# Nanobody design against Rhodobacterales succinate dehydrogenase

The target was succinate dehydrogenase from Rhodobacterales.

Target sequence: MRLAVVLLAITSLLGCTTAQKDEFARNAAKSATSKVLVERYPGLPLEPAVNCVIDNANSTQILALATDSVTGPTESTVQIVSGILQKPETVQCLGVAAGQLLLGSRI

Starting nanobody, numbered sequentially along its chain: EVQLVESGGGLVQPGGSLRLSCAASGFSISFLHMGWFRQAPGQEREFVALITRSGSSTDYEDSAKGRFTISRDNAKNTVYLQMNSLKPEDTGVYFCAAGLSLEIKYGGYAYWGQGTQVTVSS

A model of the two together, with the target as the first chain:
Amino acid sequence: MRLAVVLLAITSLLGCTTAQKDEFARNAAKSATSKVLVERYPGLPLEPAVNCVIDNANSTQILALATDSVTGPTESTVQIVSGILQKPETVQCLGVAAGQLLLGSRI
Amino acid sequence: EVQLVESGGGLVQPGGSLRLSCAASGFSISFLHMGWFRQAPGQEREFVALITRSGSSTDYEDSAKGRFTISRDNAKNTVYLQMNSLKPEDTGVYFCAAGLSLEIKYGGYAYWGQGTQVTVSS
Repeated sequence: MRLAVVLLAITSLLGCTTAQKDEFARNAAKSATSKVLVERYPGLPLEPAVNCVIDNANSTQILALATDSVTGPTESTVQIVSGILQKPETVQCLGVAAGQLLLGSRI
Repeated sequence: EVQLVESGGGLVQPGGSLRLSCAASGFSISFLHMGWFRQAPGQEREFVALITRSGSSTDYEDSAKGRFTISRDNAKNTVYLQMNSLKPEDTGVYFCAAGLSLEIKYGGYAYWGQGTQVTVSS
């Protein structure tokens, strides 16, 4: 039992390296996105808006946003977020999420 | 189905009035800026009016100022364009649009309705 648990733990760490890097990048990208939304898009429901931006960003944009979370948001960061917010998919994502939030009765 | 659906268009004589409605279904417009555009036959689509997310600011193209009023009712998930003193030059297909852009006058409208026809003729 102890050998099987150790083996599973080692396998999980080795097999999840790419997934852990992607999750780290997405979380960092969310941080940079959140700062842009608070500063430039006041009044949006923050958590749904951040999620909609990240869910509709491509991998290059995620990496750029994750990098900006380390150095702080810049005008380039704002342009990335603004570009994603102009996509029909992102507008729809926020409109749907906002509708659910405004109903306030997600049971 | 996520949709913007315009209505209220029709045939009206010069000097008449129409009220256009844009009803959103499947999503909320409460956090989106909304605009109206028109397209005359053989011409490019042109800006008519906008209203900000909060409803605190509106803007109009020059010929619409004083004649048209944009408004929103977030509880009804609907945007309106009240058009008074209509002229033949106002003839065209009127489109409702939604967006999130920081630049709201002529850009950043990502989601569009199908349009409603307005014809001003004697």

All structures were computed, and every binding outcome is a prediction from those models rather than a measurement.

## 1. Position 53

Swapping R to L at position 53, in CDR2, sharply decreased predicted affinity. R53 had hydrogen-bonded to the backbone of target P42 and rested against target L44, whereas the shorter, nonpolar leucine kept no consistent contact. Elsewhere, binder E103 and Y109 reached target Q86, while binder A110 left target P88. Losing arginine's reach was a plausible cause, and the starting design remained the parent sequence.

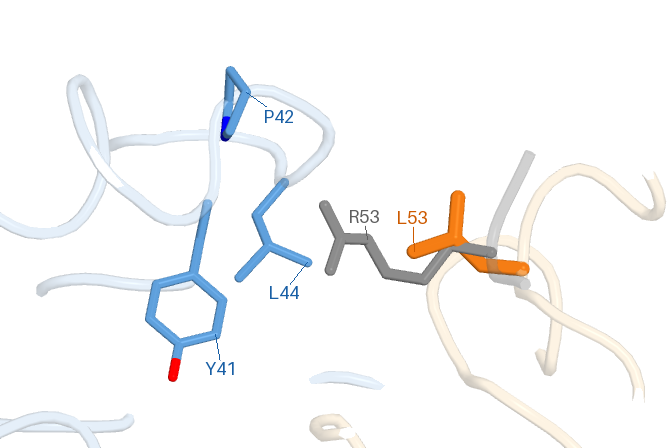
R to L at position 53, with the old side chain in gray, the new one in orange and target Y41, P42 and L44 in blue. The close-ups each come from a single predicted structure, whose polar contacts are dashed; the description keeps to bonds found in a majority of the models.

## 2. Position 111

The CDR3 swap of Y to F at position 111 left predicted affinity essentially unchanged. Y111 had only grazed target P88, V91 and Q92, and F111 brushed V91 and Q92 just as lightly. The tyrosine hydroxyl appeared to contribute little in this setting. The swap was not kept.

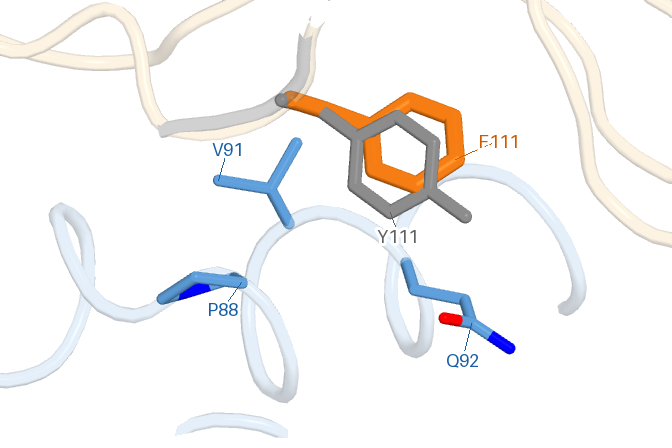
Y to F at position 111, beside target P88, V91 and Q92.

## 3. Positions 30 and 101

This trial combined S to R at position 30, in CDR1, with S to N at position 101, in CDR3, and predicted affinity increased. S30 had scarcely reached target L102, but the longer arginine lay against it. Where S101 had skimmed target Q86, asparagine settled against target Y41 and Q86 and hydrogen-bonded to both the backbone and side chain of target S82. Binder L100 also gained target T90, while binder R53 lost its hydrogen bond to target P42.

Both longer side chains may have bridged gaps that serine left open, though their contributions could not be separated. The pair was carried forward in the new parent sequence.

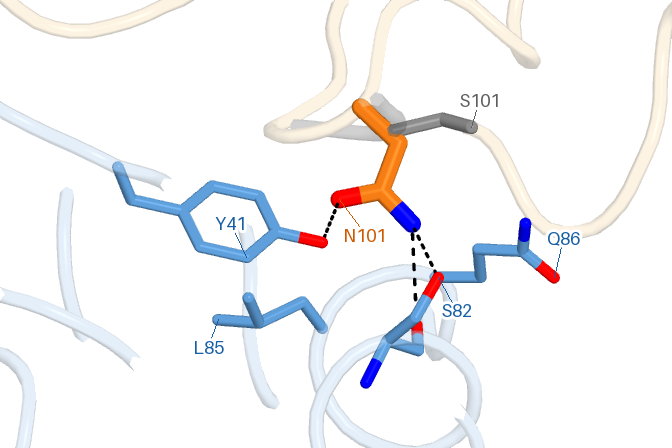
S to N at position 101, with target Y41, S82, L85 and Q86.

## 4. Positions 28 and 99

Pairing S to L at position 28, in CDR1, with G to L at position 99, in CDR3, caused a large decrease in predicted affinity. S28 had shared a backbone hydrogen bond with target G95 and leaned on target A98, while binder G99 had lightly met target V91. The variant could not be placed reliably on the target. Added bulk at either small residue might have been responsible, and neither swap was kept.

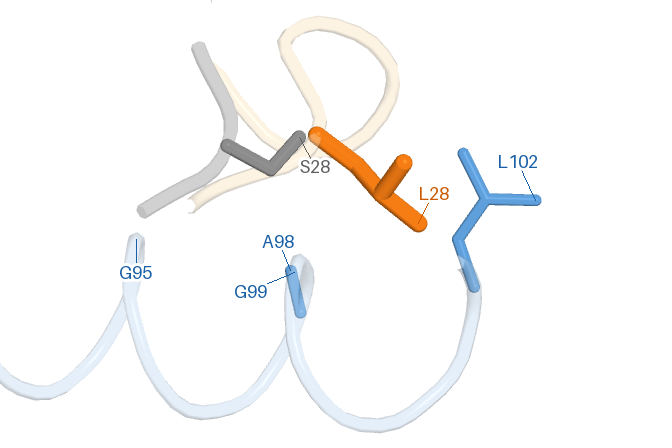
S to L at position 28, near target G95, A98, G99 and L102.

## 5. Position 109

With Y to V at position 109, in CDR3, predicted affinity decreased steeply. Y109 had rested against target Q86 in the parent sequence, and valine found no lasting partner. The lost contact may have mattered, or valine, which branches close to the backbone, may have suited the loop's shape poorly. Tyrosine stayed.

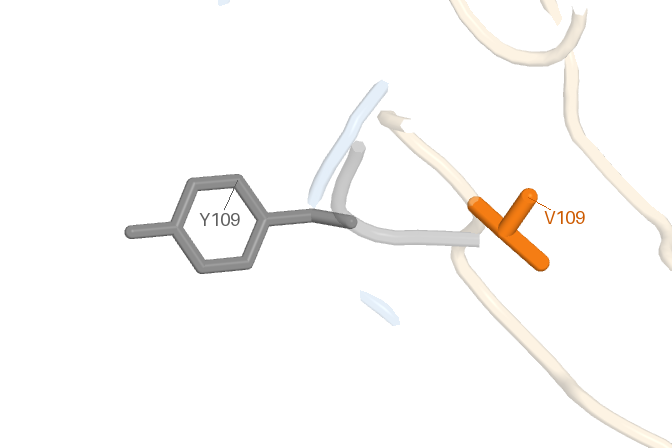
Y to V at position 109, with the old binder laid onto the new pose and no target residue close enough to draw.

## 6. Positions 28 and 111

S to N at position 28 came together with Y to F at position 111, and predicted affinity decreased greatly. N28 preserved serine's backbone hydrogen bond to target G95 and its contact with target A98. Y111 had by now settled against target V91 and Q92, whereas F111 only brushed these and P88.

The neutral result of trial 2 cast suspicion on N28, but Y111 was more engaged in this parent sequence, so either swap could have contributed. Both were dropped.

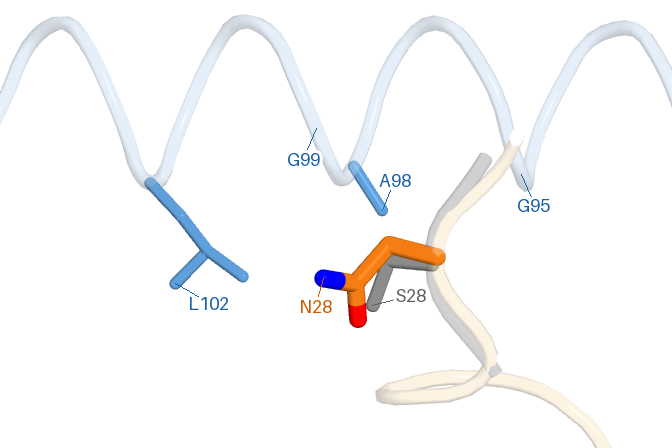
S to N at position 28, with target G95, A98, G99 and L102.

## 7. Positions 31 and 100

Swapping F to W at position 31, in CDR1, and L to M at position 100, in CDR3, strongly decreased predicted affinity. F31 had covered target L44, P45 and A98, and L100 had nestled among target L85, T90, V91 and L94. No dependable model of the new complex emerged. These largely nonpolar patches may have fitted the larger ring or the more flexible methionine poorly. The parent sequence stood.

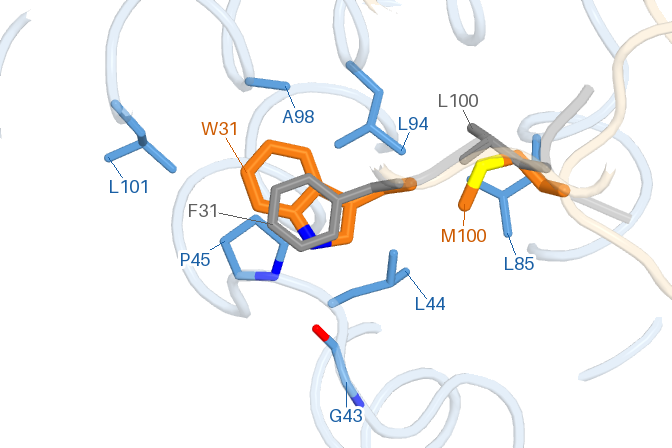
F to W at position 31 and L to M at position 100, with target residues including L44, P45, L85, L94 and A98.

## 8. Position 101

On its own, N to L at position 101 increased predicted affinity. Leucine gave up asparagine's hydrogen bonds to target S82 but still lay against that residue, kept target Y41 and Q86, and added target L85. Nonpolar contact with the Y41 ring and L85 probably outweighed the lost bonds, whose benefit is often offset by the cost of stripping water from polar groups. L101 joined R30 in the parent sequence.

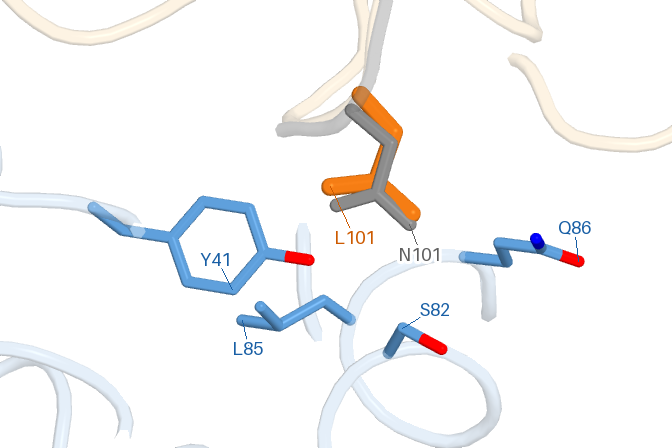
N to L at position 101, among target Y41, S82, L85 and Q86.

## 9. Position 31

The single swap of F to V at position 31 brought a large decrease in predicted affinity. Phenylalanine had spanned target L44, P45 and A98, and with valine the binder's placement became uncertain. Valine is also hydrophobic, so its shorter reach and lack of a flat ring were the likelier problems. F31 was retained.

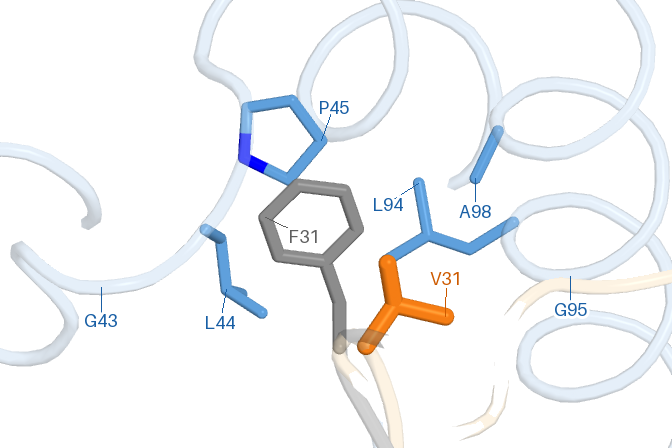
F to V at position 31, with the variant laid onto the earlier design's pose near target L44, P45, L94 and A98.

## 10. Positions 100 and 101

When L to F at position 100 accompanied L to S at position 101, predicted affinity decreased sharply. Between them, the leucines had covered target Y41, S82, L85, Q86, T90, V91 and L94. The variant's model was too uncertain to assign contacts. A rigid ring might have crowded the site at position 100, while serine offered less nonpolar surface next door. Neither swap was carried forward.

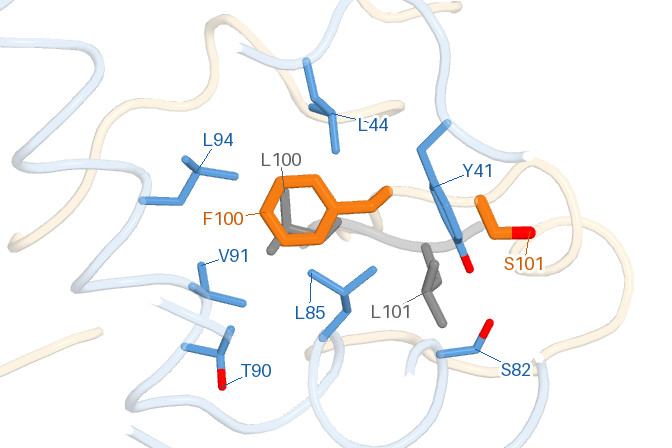
L to F at position 100 and L to S at position 101, with target residues including Y41, S82, L85, V91 and L94.

## 11. Positions 101 and 109

Combining L to S at position 101 with Y to G at position 109 made no appreciable difference to predicted affinity. S101 kept only faint contact with target Y41 and Q86, losing leucine's hold on S82 and L85. G109 skimmed target Q86 and V91, and binder E103 moved against Q86, which Y109 had covered.

That rearrangement may have compensated, but the contacts did not fully explain the result. Neither L101 nor Y109 was indispensable, which suggested that trial 5 reflected valine's shape more than the missing ring. The parent sequence was kept.

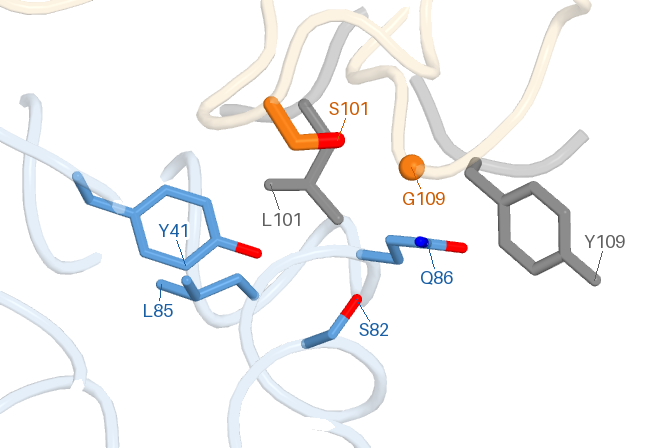
L to S at position 101 and Y to G at position 109, with target Y41, S82, L85 and Q86.

## 12. Position 31

After a swap of F to M at position 31, predicted affinity decreased greatly. Methionine still met target P45 and A98 but lost L44, and binder Y111 came away from target Q92. A flexible chain probably replaced the broad aromatic face poorly, since rings stack well against proline. The swap was discarded.

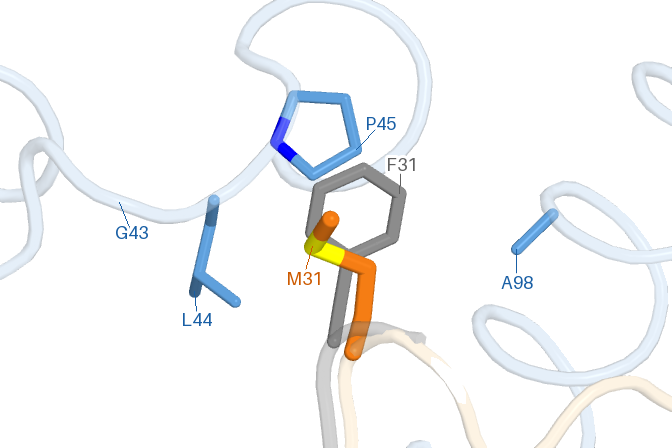
F to M at position 31, beside target G43, L44, P45 and A98.

## 13. Position 26

With G to L at position 26, in CDR1, predicted affinity held roughly steady. Both residues made only glancing contact with target V96, so the added side chain apparently found little to engage at the rim of the interface. The parent sequence kept G26.

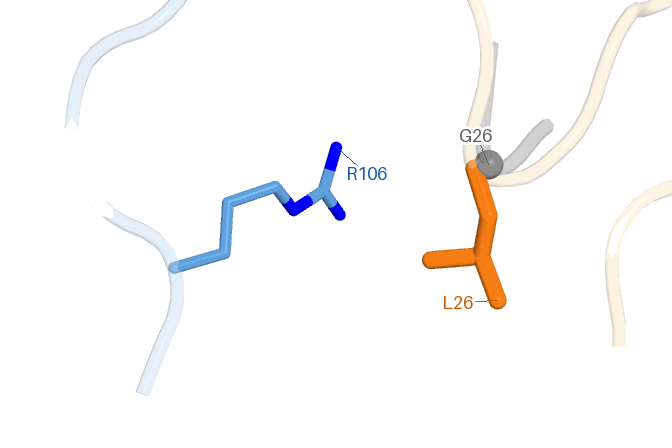
G to L at position 26, with target R106.

## 14. Position 28

Swapping S to Q at position 28 produced a steep decrease in predicted affinity. Glutamine preserved the backbone hydrogen bond to target G95 and the contact with target A98, and it also reached target G99 and L102. The contacts alone did not account for the loss. A larger side chain might have been awkward to accommodate where the binder's backbone ran so close to the target helix. S28 stayed.

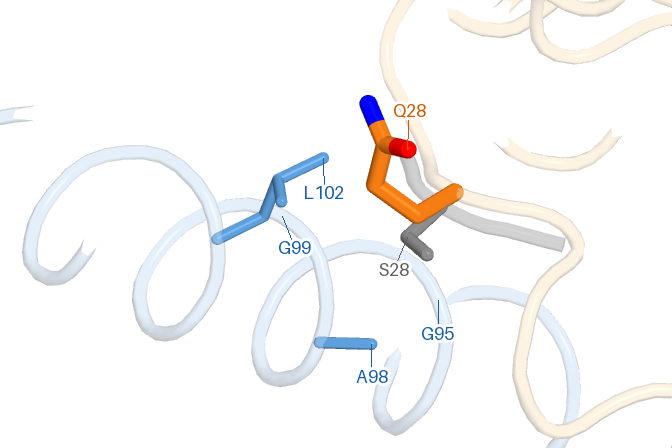
S to Q at position 28, alongside target G95, A98, G99 and L102.

## 15. Position 31

A swap of F to Y at position 31 left predicted affinity about level. Tyrosine lay against target P45 and A98 but no longer L44, just as methionine had. Their different outcomes suggested that a ring of phenylalanine's size mattered more than the L44 contact itself. The parent sequence retained F31.

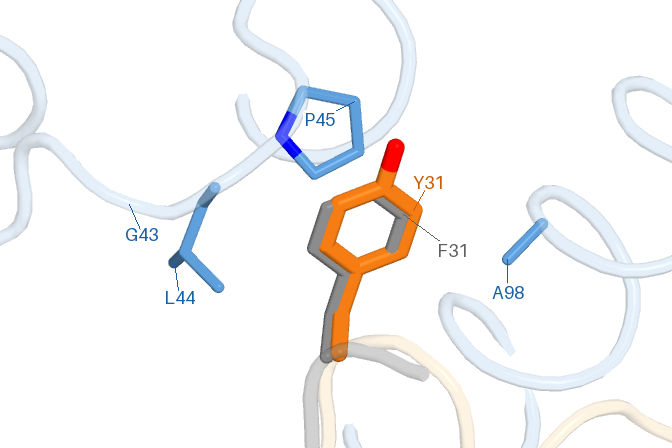
F to Y at position 31, with target G43, L44, P45 and A98.

## 16. Positions 98 and 111

In CDR3, A to F at position 98 and Y to Q at position 111 together decreased predicted affinity by a wide margin. Binder A98 had hardly reached target V91, and F98 pressed against it. Meanwhile, Q111 kept only a trace of tyrosine's contact with target Q92. Crowding at the base of the loop, loss of the ring at position 111, or both could have been responsible. The pair was dropped.

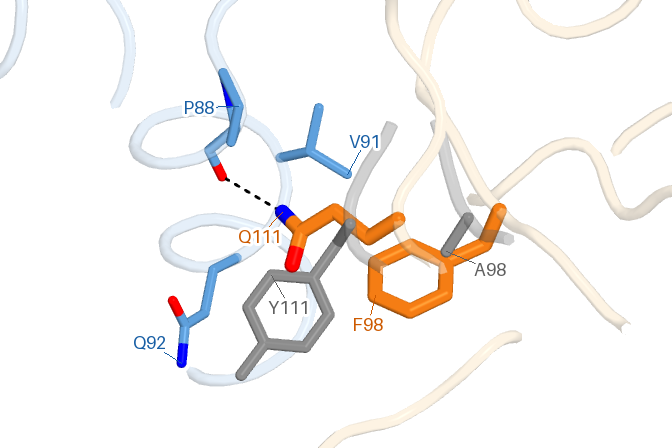
A to F at position 98 and Y to Q at position 111, near target P88, V91 and Q92.

## 17. Positions 31 and 32

This trial joined F to V at position 31 with L to F at position 32, both in CDR1, and predicted affinity decreased heavily. F31 had engaged target L44, P45 and A98, and L32 had rested on target V91, but the variant yielded no trustworthy binding arrangement. Because V31 alone had done the same in trial 9, little could be learned about F32. Neither swap was kept.

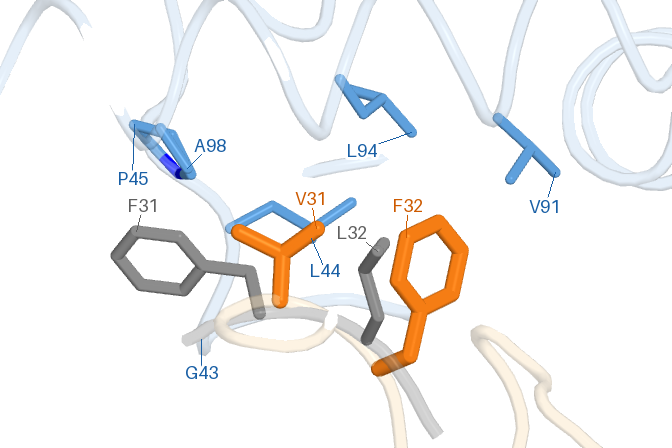
F to V at position 31 and L to F at position 32, with target residues including L44, P45, V91 and A98.

## 18. Positions 28 and 31

S to L at position 28, made alongside F to Y at position 31, led to a large decrease in predicted affinity. L28 maintained the backbone bond to target G95 and the contact with target A98 while adding target G99 and L102. Y31 again held target P45 and A98 without L44. Since Y31 alone had been neutral in the same parent sequence, L28 was the likely cause, perhaps through its bulk. Both swaps were set aside.

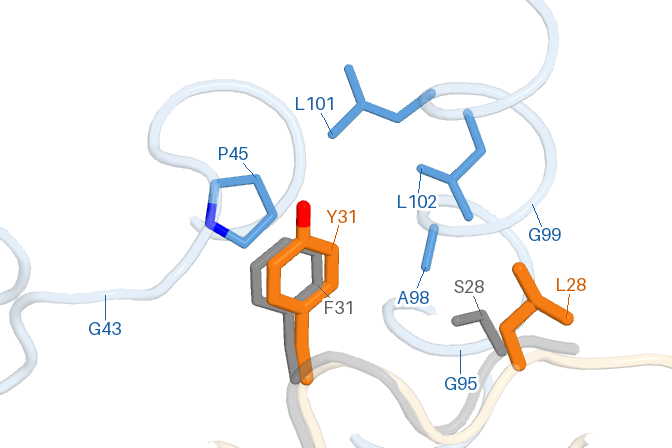
S to L at position 28 and F to Y at position 31, with target residues including P45, G95, A98, G99 and L102.

## The best design and what the predictions favored

The best design came from trial 8. It carried S to R at position 30 and S to L at position 101, and its predicted affinity was higher than that of the start. Confidence in its modeled interface was moderate.

Final sequence: EVQLVESGGGLVQPGGSLRLSCAASGFSIRFLHMGWFRQAPGQEREFVALITRSGSSTDYEDSAKGRFTISRDNAKNTVYLQMNSLKPEDTGVYFCAAGLLLEIKYGGYAYWGQGTQVTVSS

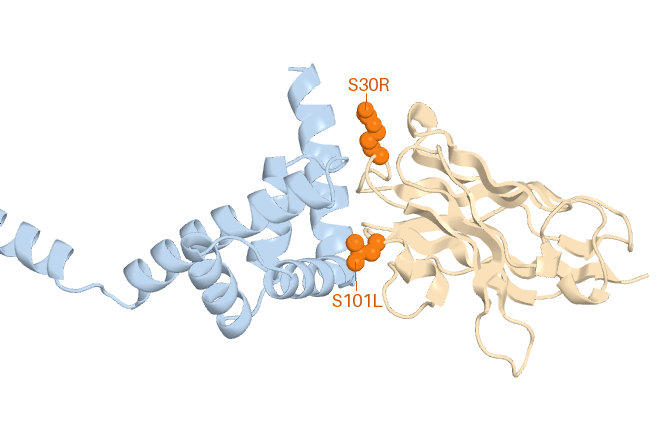
The whole final complex, with the target in pale blue, the binder in pale orange and the side chains that differ from the start as orange spheres.

The predictions favored a closely fitted, largely nonpolar interface. In CDR3, binder L100 sat among target L85, T90, V91 and L94, and binder L101 covered target Y41, S82, L85 and Q86. Leucine was preferred to asparagine at position 101, although serine was tolerated alongside G109. Variants with methionine or phenylalanine at position 100 fared badly, but each carried another swap.

In CDR1, the models favored phenylalanine or tyrosine at position 31, against target P45 and A98, and a small serine at position 28, where the backbone bonded to target G95. R30 was never tested alone, so its value remained uncertain. Supporting contacts came from binder F27 on target G95 and V96, L32 on target V91, R53 on target L44, Y109 on target Q86, and V2 and Y111 on target Q92.

The predictions argued against valine or methionine at position 31, leucine at 53 and valine at 109. They also disfavored enlarging position 28: every variant that did so had much lower predicted affinity, even when it touched more of the target.